An antibody Fv against a Streptomyces AIM24 family protein

The starting design is an antibody Fv that sits on its target through its heavy-chain loops, covering several strands and a short helix. The target is an AIM24 family protein from Streptomyces, possibly a single domain of it. All structures here are computed, and every statement about binding is a prediction from a modelled interface, not a measurement.

Target: MAAHLRSEDGWLLVGDQQIVVEVDLGLFLPDTGLWGGVLHNIPGGLASSMRDVEARLRLQTGQVRRIRLLAGPDDEMSVAFIGEGTAPF

Starting design: VH: EVQLVESGGGLVQPGGSLRLSCAASGFTFSFYIMNWVRQAPGKGLEWVSWIKFDGSTTYYADSVKGRFTISRDNAKNSLSLQMNSLRDEDTAVYYCARYYLLMGGLYMDVWGQGTTVTVSS VL: DIQMTQSPSSVSASVGDRVTITCRASQGISNSLAWYQQKPGKAPKFLIYAASRLQSGVPSRFSGSGSGTDFTLTISSLQPEDFATYYCLQQYSGSSTFGGGTKVEIK

Computed backbone of the complex, before any changes:
């Protein structure tokens, strides 16, 4: 669990695709601005093709951030990510 | 296969300098925060430093601040540790390790096999 | 920095024994705690994250528990390959800190 865990629905934007996801958000090191989390409810099999991929995440507020999808997801329908720039929360 | 290979260890006198390198392969290096961790002979693990994936932010243990500099070259998939003003207590095996994000936390999931630094007069 | 106090420093045990190792943080760290196993001459091996989640490939005889300041690693039935030194690591702050380690030795 991250230091600041928040969950909301969001949109994973990869190329021309827009995938509805559940987003768990957190700040890992508040004094550094590091943020990221886990995207859930990614269609079966698709999560494994998203390792080490750059993407964008749109939140309920309309804010969009560039994110880096990481290797080694927790399960077949989830992908971990680290955010670029300022945390959107 | 994800691999990290450290190099550059050796024998150096107190007050000397040494530069360690860590070669990364099997993953997109520029996506990951990287660490140095050390272990003195017969002692426990001590975290030394980490560097953000783009190199923009660095953190150091108090014991090495002002003497050690962590850096990375994402084009070469290489992590470095410049060690200056070396002391006897810096004698250790030095590991590089990558952070990975799991359940909202950062964890060192992959480690190299280490390179040995000996500081002795 | 967040200090991690790990106990005991060593334990002598036999195959089949239940082994319990504790870590205490100097301040609350939620569940931002990992456990590592290290054998002589080898790099540490990642065992447990988020205090209680087993990393892939880790045998189910390993378990972790705790939140806040008090954390426990348990090996339910010790096997010959489990004789090693175990470390906790807090990942709550930017300056990560290890516990002092617990050496599990053959009795």
């Amino acid at each position: 669990m991250a230091a600041h865990l928040r969950s909301e629905d969001g949109w994973l934007l990869v190329g021309d695709q827009q995938i509805v996801v559940e987003v768990d958000l957190g700040l890992f090191l508040p004094d550094t601005g590091l943020w990221g989390g886990v995207l859930h409810n990614i269609p079966g099999g698709l999560a494994s093709s998203m390792r080490d991929v750059e993407a964008r995440l749109r939140l309920q507020t309309g804010q969009v951030r560039r994110i880096r999808l990481l290797a080694g997801p927790d399960d077949e329908m989830s992908v971990a990510f680290i955010g670029e720039g300022t945390a959107p929360f | 296969e994800v691999q990290l290979v450290e190099s550059g260890g050796g024998l150096v006198q107190p007050g000397g300098s040494l530069r360690l390198s860590c070669a990364a392969s099997g993953f997109t290096f520029s996506f990951y925060i990287m660490n140095w961790v050390r272990q003195a002979p017969g002692k426990g693990l001590e975290w030394v430093s980490w560097i953000k994936f783009d190199g923009s932010t660095t953190y150091y243990a108090d014991s090495v601040k002002g003497r050690f500099t962590i850096s990375r070259d994402n084009a070469k998939n290489s992590l470095s540790l410049q060690m200056n003003s070396l002391r006897d207590e810096d004698t250790a095996v030095y590991y590089c390790a990558r952070y990975y994000l799991l359940m909202g936390g950062l964890y060192m999931d992959v480690w190299g096999q280490g390179t040995t630094v000996t500081v002795s007069s | 920095d967040i200090q991690m106090t790990q106990s005991p420093s060593s334990v002598s045990a036999s195959v089949g024994d239940r082994v319990t190792i504790t870590c205490r943080a100097s301040q609350g760290i939620s569940n931002s705690l990992a456990w590592y196993q290290q054998k002589p001459g080898k790099a540490p091996k990642f065992l447990i994250y988020a205090a209680s989640r087993l990393q892939s490939g880790v045998p189910s005889r390993f378990s972790g528990s705790g939140s806040g300041t008090d954390f426990t690693l348990t090996i339910s039935s010790l096997q010959p390959e489990d004789f090693a030194t175990y470390y906790c690591l807090q990942q709550y702050s930017g300056s990560s800190t290890f516990g002092g380690g617990t050496k599990v030795e053959i009795k």

Binder residues carry H: for the heavy chain or L: for the light chain, and target residues have no prefix. Numbering is sequential along each chain.

In CDR-H1, H:Thr28 and H:Tyr32 hydrogen-bond to Asp52, while H:Phe31 lies across Asp52, Val53, Glu54 and Arg68. H:Ile33 and the CDR-H2 residues H:Trp50 and H:Phe53 together cover the hydrophobic Leu29, Leu34 and Ile82. From CDR-H3, H:Tyr100 meets the loop around Ala71, and H:Leu101 and H:Leu106 rest on Phe28. Each mutant is built on and compared with the incumbent, the best design so far.

H:Ile33→Tyr scores far below the starting design. The isoleucine fits against Leu34 and Ile82, and the mutant cannot be placed reliably on the target. A long, polar-tipped ring may be too much for this hydrophobic spot.

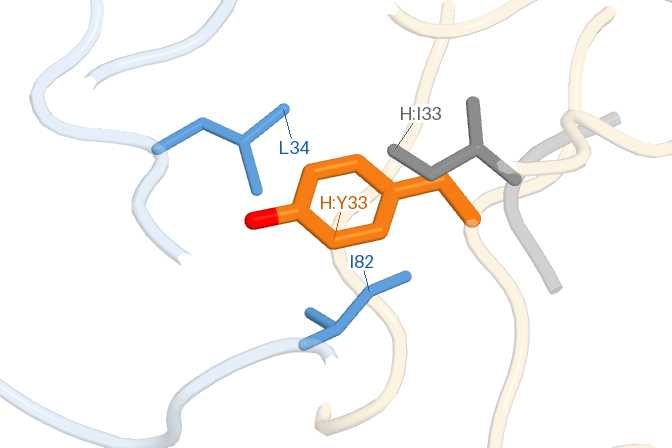
H:Ile33→Tyr beside Leu34 and Ile82, with the old side chain gray, the new one orange and target residues blue. Here and below, any dashes link polar atoms that lie close in one sampled model; only those that persist from model to model count as bonds in the text.

With H:Phe31→Arg and H:Ile33→Phe together, the modelled interaction gets much weaker. One substitution puts a charge where a ring covers the strands, and the other adds bulk near Leu34. The pose is too uncertain to show what either new side chain does.

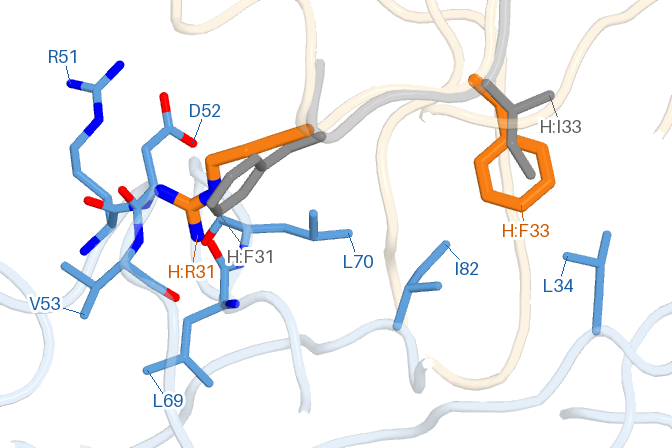
H:Phe31→Arg and H:Ile33→Phe, laid onto the earlier design's pose, near Leu34, Asp52 and Ile82.

H:Phe31→Arg alone is predicted to bind worse, again without a trustworthy pose. Arginine might seem suited to the acidic Asp52 and Glu54, but the flat ring's packing probably matters more. The drop is smaller than for the pair, suggesting that phenylalanine at H:33 carries its own cost.

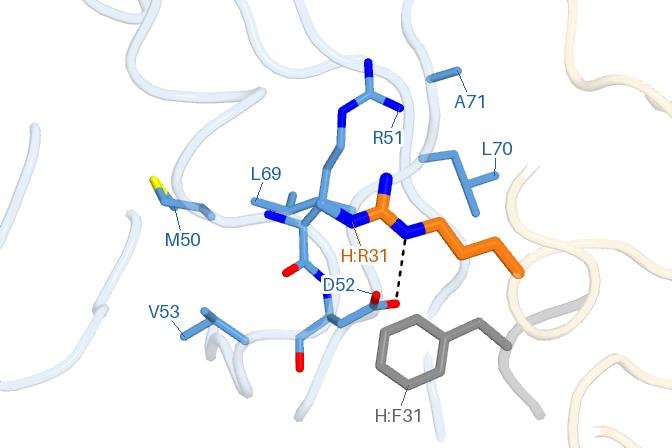
H:Phe31→Arg near Arg51, Asp52, Val53 and Leu70.

H:Thr28→Asn scores level with the incumbent. The side-chain hydrogen bond to Asp52 disappears, while the backbone bond and packing remain, so the threonine hydroxyl appears dispensable.

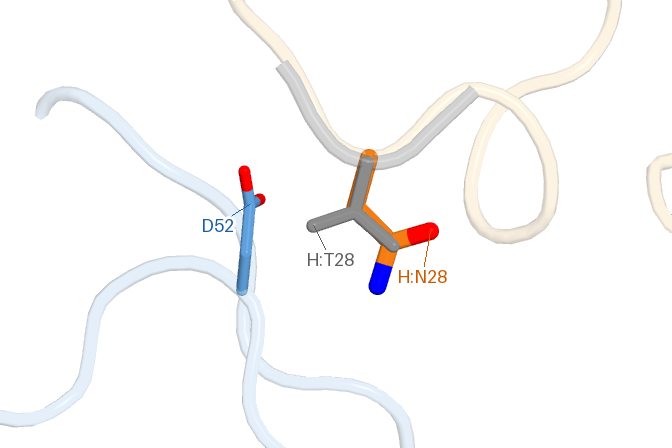
H:Thr28→Asn beside Asp52.

H:Lys52→Tyr, in CDR-H2, leaves predicted binding about the same. Both side chains lean on Leu34. The tyrosine adds a hydrogen bond to the Gly83 backbone, and L:Tyr92 reaches Pro30, yet these additions bring no clear benefit.

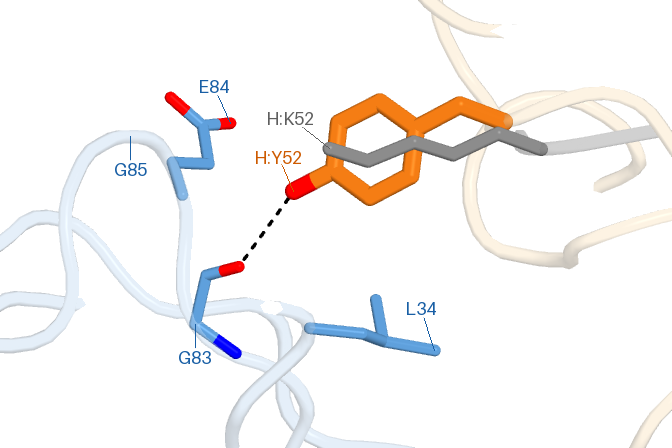
H:Lys52→Tyr with Leu34, Gly83, Glu84 and Gly85.

H:Gly105→Arg with L:Asn31→Gly also performs on a par in silico. Where the CDR-H3 glycine grazes Phe28, arginine meets Ala3 and bonds to the Leu27 backbone. Neither residue at L:31 holds a target contact. The starting design remains the incumbent.

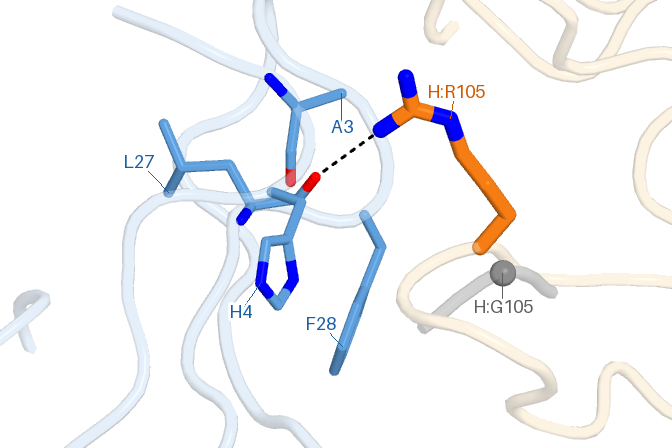
H:Gly105→Arg with Ala3, His4, Leu27 and Phe28.

H:Gly104→Pro, in CDR-H3, outperforms the incumbent in silico. Glycine only brushes Ala2, and proline only brushes Ala3 and Phe28, but neighbouring H:Met103 now settles against Phe28 and Val38. Proline restricts the backbone, so it may help by holding the loop in a useful shape. The substitution is carried forward.

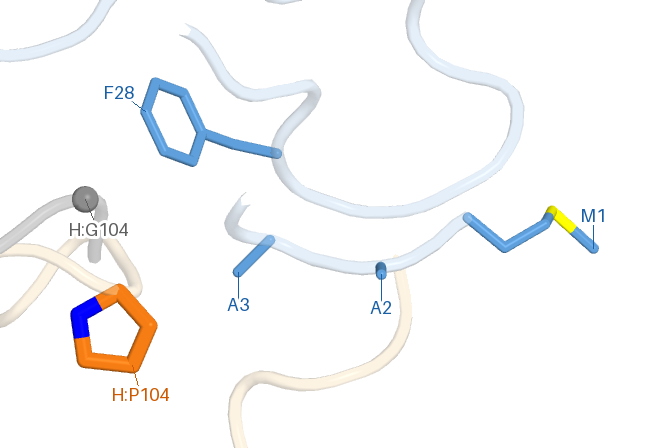
H:Gly104→Pro near Met1, Ala2, Ala3 and Phe28.

With H:Leu101→Val and L:Ser32→Tyr, the modelled interaction gets stronger. The shorter valine keeps the leucine's contacts with Phe28, Gly37 and Ala80 and adds Leu70. In CDR-L1, tyrosine spans a gap that serine leaves open, bonding to the Leu27 backbone and lying against Pro30. H:Phe31 also gains Leu70, although H:Thr28 and H:Tyr59 lose hydrogen bonding to Asp52 and Asp31 that involves backbone atoms. Either substitution could account for the gain, and both join the incumbent.

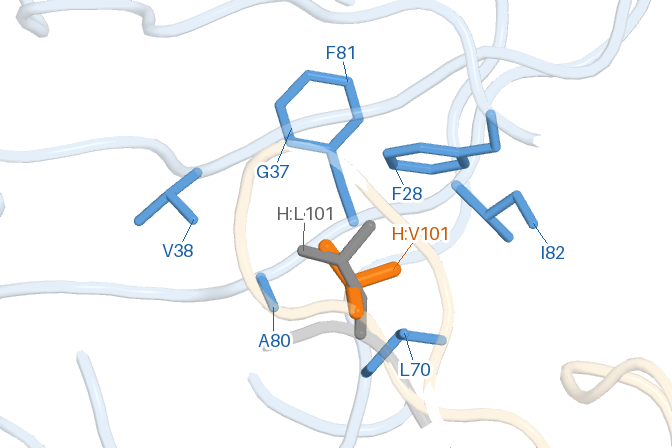
H:Leu101→Val among Phe28, Gly37, Leu70 and Ala80.

H:Phe31→Gln is predicted to bind far worse. Glutamine hydrogen-bonds to the backbones of Asp52 and Val53 but gives up Glu54 and Leu70, and H:Trp50 slips off Thr32. The new polar bonds apparently cannot replace the ring's broad coverage.

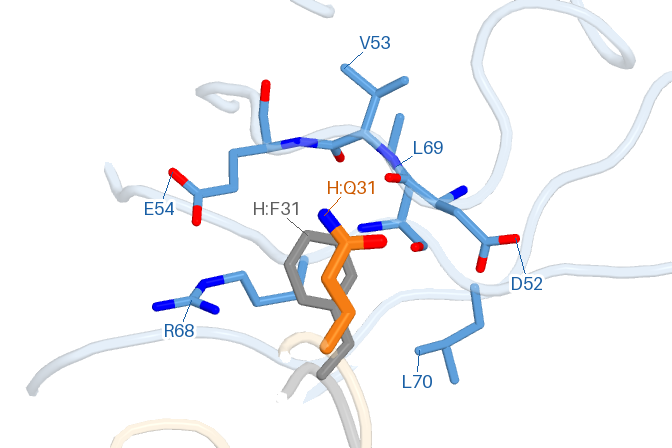
H:Phe31→Gln with Asp52, Val53, Glu54, Arg68 and Leu70.

H:Phe31→Arg with H:Ile33→Asn underperforms by a wide margin in silico. Arginine forms a salt bridge with Asp52, but it sits near the like charge of Arg51 and leaves Val53, Glu54 and Arg68. Asparagine merely skims Leu34, where isoleucine packs, and H:Thr28 loses its hold on Asp52. Lost packing at both substituted positions plausibly outweighs the salt bridge.

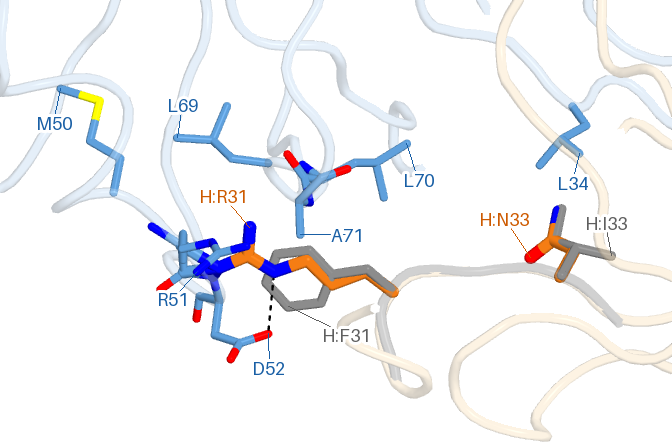
H:Phe31→Arg and H:Ile33→Asn near Leu34, Arg51 and Asp52, with the old binder laid onto the new pose.

H:Pro104→Gly with H:Leu106→Tyr scores far below the incumbent. Glycine drops the contact that proline now makes with Leu5. Tyrosine keeps Phe28 and Leu29 and extends to Leu34 and Ile82, but H:Val101 loses Ala80 and H:Met103 loses Leu25. A looser CDR-H3 would fit the earlier proline result, though the bulkier tyrosine may share the blame.

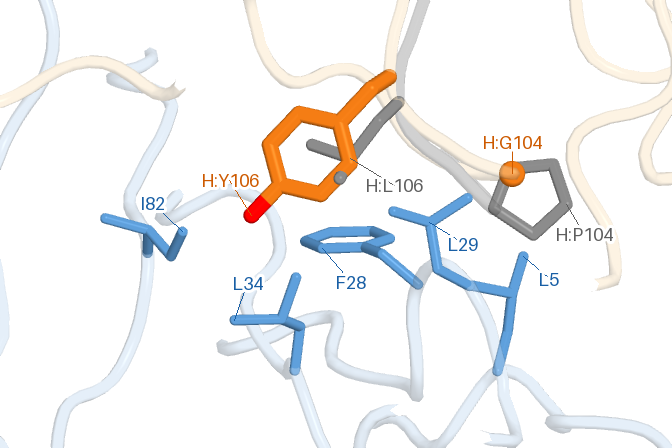
H:Leu106→Tyr and H:Pro104→Gly with Leu5, Phe28, Leu29, Leu34 and Ile82.

Combining H:Gly105→Phe with L:Gln91→Trp makes the modelled interaction much weaker. Phenylalanine finds no lasting partner, while the CDR-L3 tryptophan firms up a faint contact with Leu29. Meanwhile H:Val101 leaves Gly37 and Ala80, and H:Met103 leaves Asp24. One or both large rings may push CDR-H3 out of place.

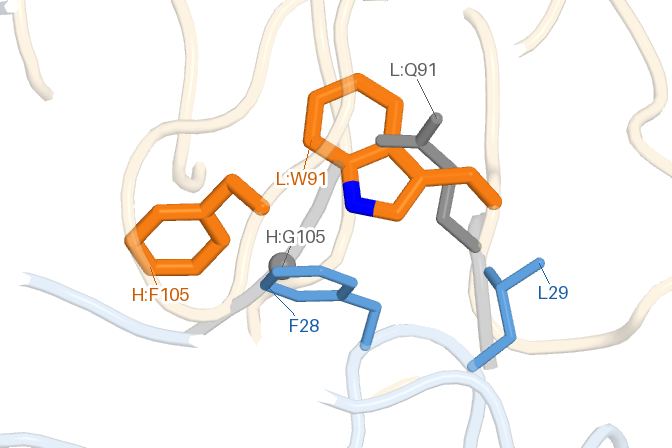
L:Gln91→Trp and H:Gly105→Phe with Phe28 and Leu29.

H:Phe31→Arg with H:Val101→Leu is predicted to bind far worse. Leucine touches the same residues as valine. Arginine again pairs with Asp52 while abandoning Val53, Glu54 and Arg68, and H:Thr28 disengages. The contacts and the earlier single mutant point to arginine, but a cost from leucine cannot be excluded.

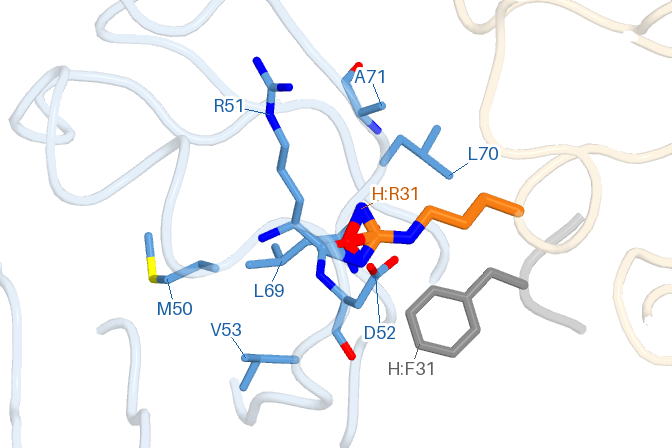
H:Phe31→Arg near Arg51, Asp52, Leu69 and Leu70.

H:Tyr100→Gly with L:Ser93→Tyr scores above the incumbent. Glycine gives up the ring's packing on Leu70 through Pro73 and on Ala80, and the new CDR-L3 tyrosine, like serine, only grazes Leu29 and Asp31. The contacts do not explain the gain. Both substitutions are carried forward.

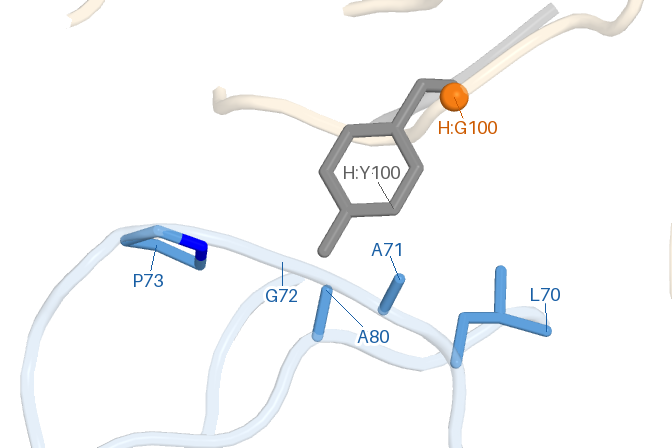
H:Tyr100→Gly beside Leu70, Ala71, Gly72, Pro73 and Ala80.

H:Tyr59→Leu with H:Pro104→Ala leaves the modelled interaction essentially unchanged. Packing on Thr32 fades at H:59, alanine no longer reaches Leu5, and H:Met103 loses Leu25 and Gly37. New CDR-L1 contacts with Met1 and Ala2 may compensate. The incumbent stays.

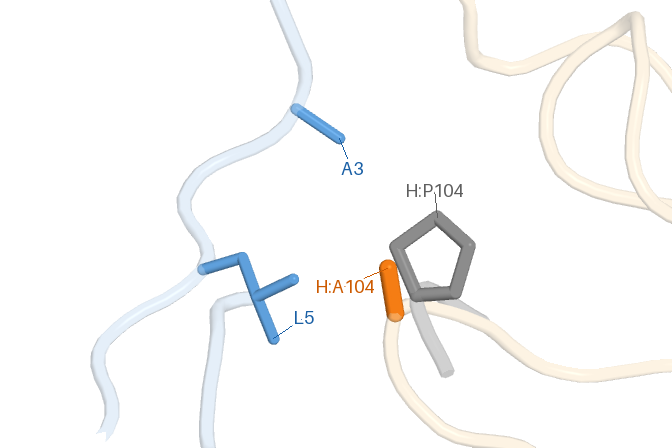
H:Pro104→Ala near Ala3 and Leu5.

H:Trp50→Tyr with L:Ser30→Phe underperforms in silico. The smaller ring at H:50 retains Leu29 and Leu34 but misses Thr32 on the short helix. Phenylalanine, unlike serine, reaches Met1 and Ala2. Contact with a possibly mobile chain end may be a poor trade for tryptophan's coverage, though neither substitution is tested alone.

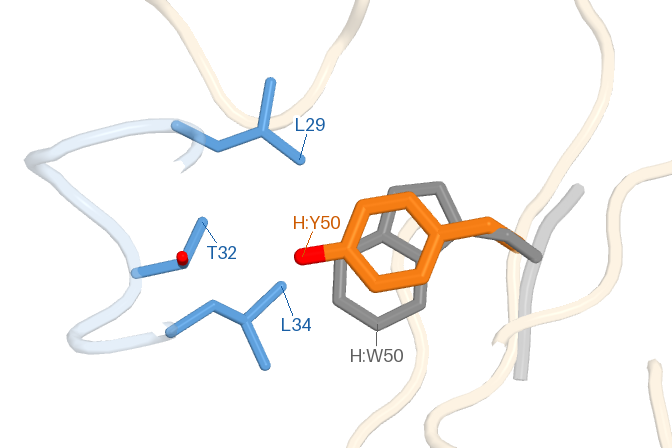
H:Trp50→Tyr with Leu29, Thr32 and Leu34.

The best design overall carries H:Tyr100→Gly, H:Leu101→Val, H:Gly104→Pro, L:Ser32→Tyr and L:Ser93→Tyr. It is predicted to bind far better than the start, with a confidently modelled interface.

Final design: VH: EVQLVESGGGLVQPGGSLRLSCAASGFTFSFYIMNWVRQAPGKGLEWVSWIKFDGSTTYYADSVKGRFTISRDNAKNSLSLQMNSLRDEDTAVYYCARYGVLMPGLYMDVWGQGTTVTVSS VL: DIQMTQSPSSVSASVGDRVTITCRASQGISNYLAWYQQKPGKAPKFLIYAASRLQSGVPSRFSGSGSGTDFTLTISSLQPEDFATYYCLQQYYGSSTFGGGTKVEIK

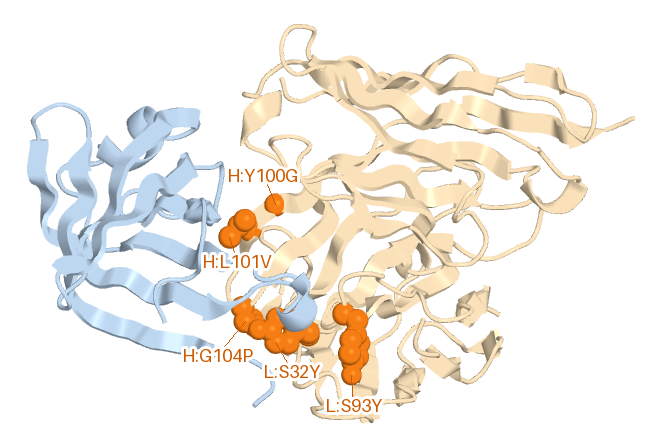
The whole final complex, with the target pale blue, the binder pale orange and side chains that differ from the start as orange spheres.

Against this target, the predictions favor closely fitted nonpolar packing. They favor phenylalanine at H:31 across the strands bearing Asp52 and Arg68, a compact hydrophobic isoleucine at H:33 against Leu34 and Ile82, and probably tryptophan at H:50. H:Thr28 and H:Tyr32 supply hydrogen bonds to Asp52, with asparagine tolerated at H:28. Around Phe28, the predictions favor a hydrophobic CDR-H3 with H:Met103, H:Leu106 and proline rather than glycine at H:104. H:Val101 with L:Tyr32, and H:Gly100 with L:Tyr93, are supported only as pairs.

The predictions disfavor arginine or glutamine at H:31, aromatic bulk at H:33, and combinations that loosen the packing of H:Val101 and H:Met103. An added hydrogen bond or salt bridge is not expected to help when it comes at the cost of that central packing.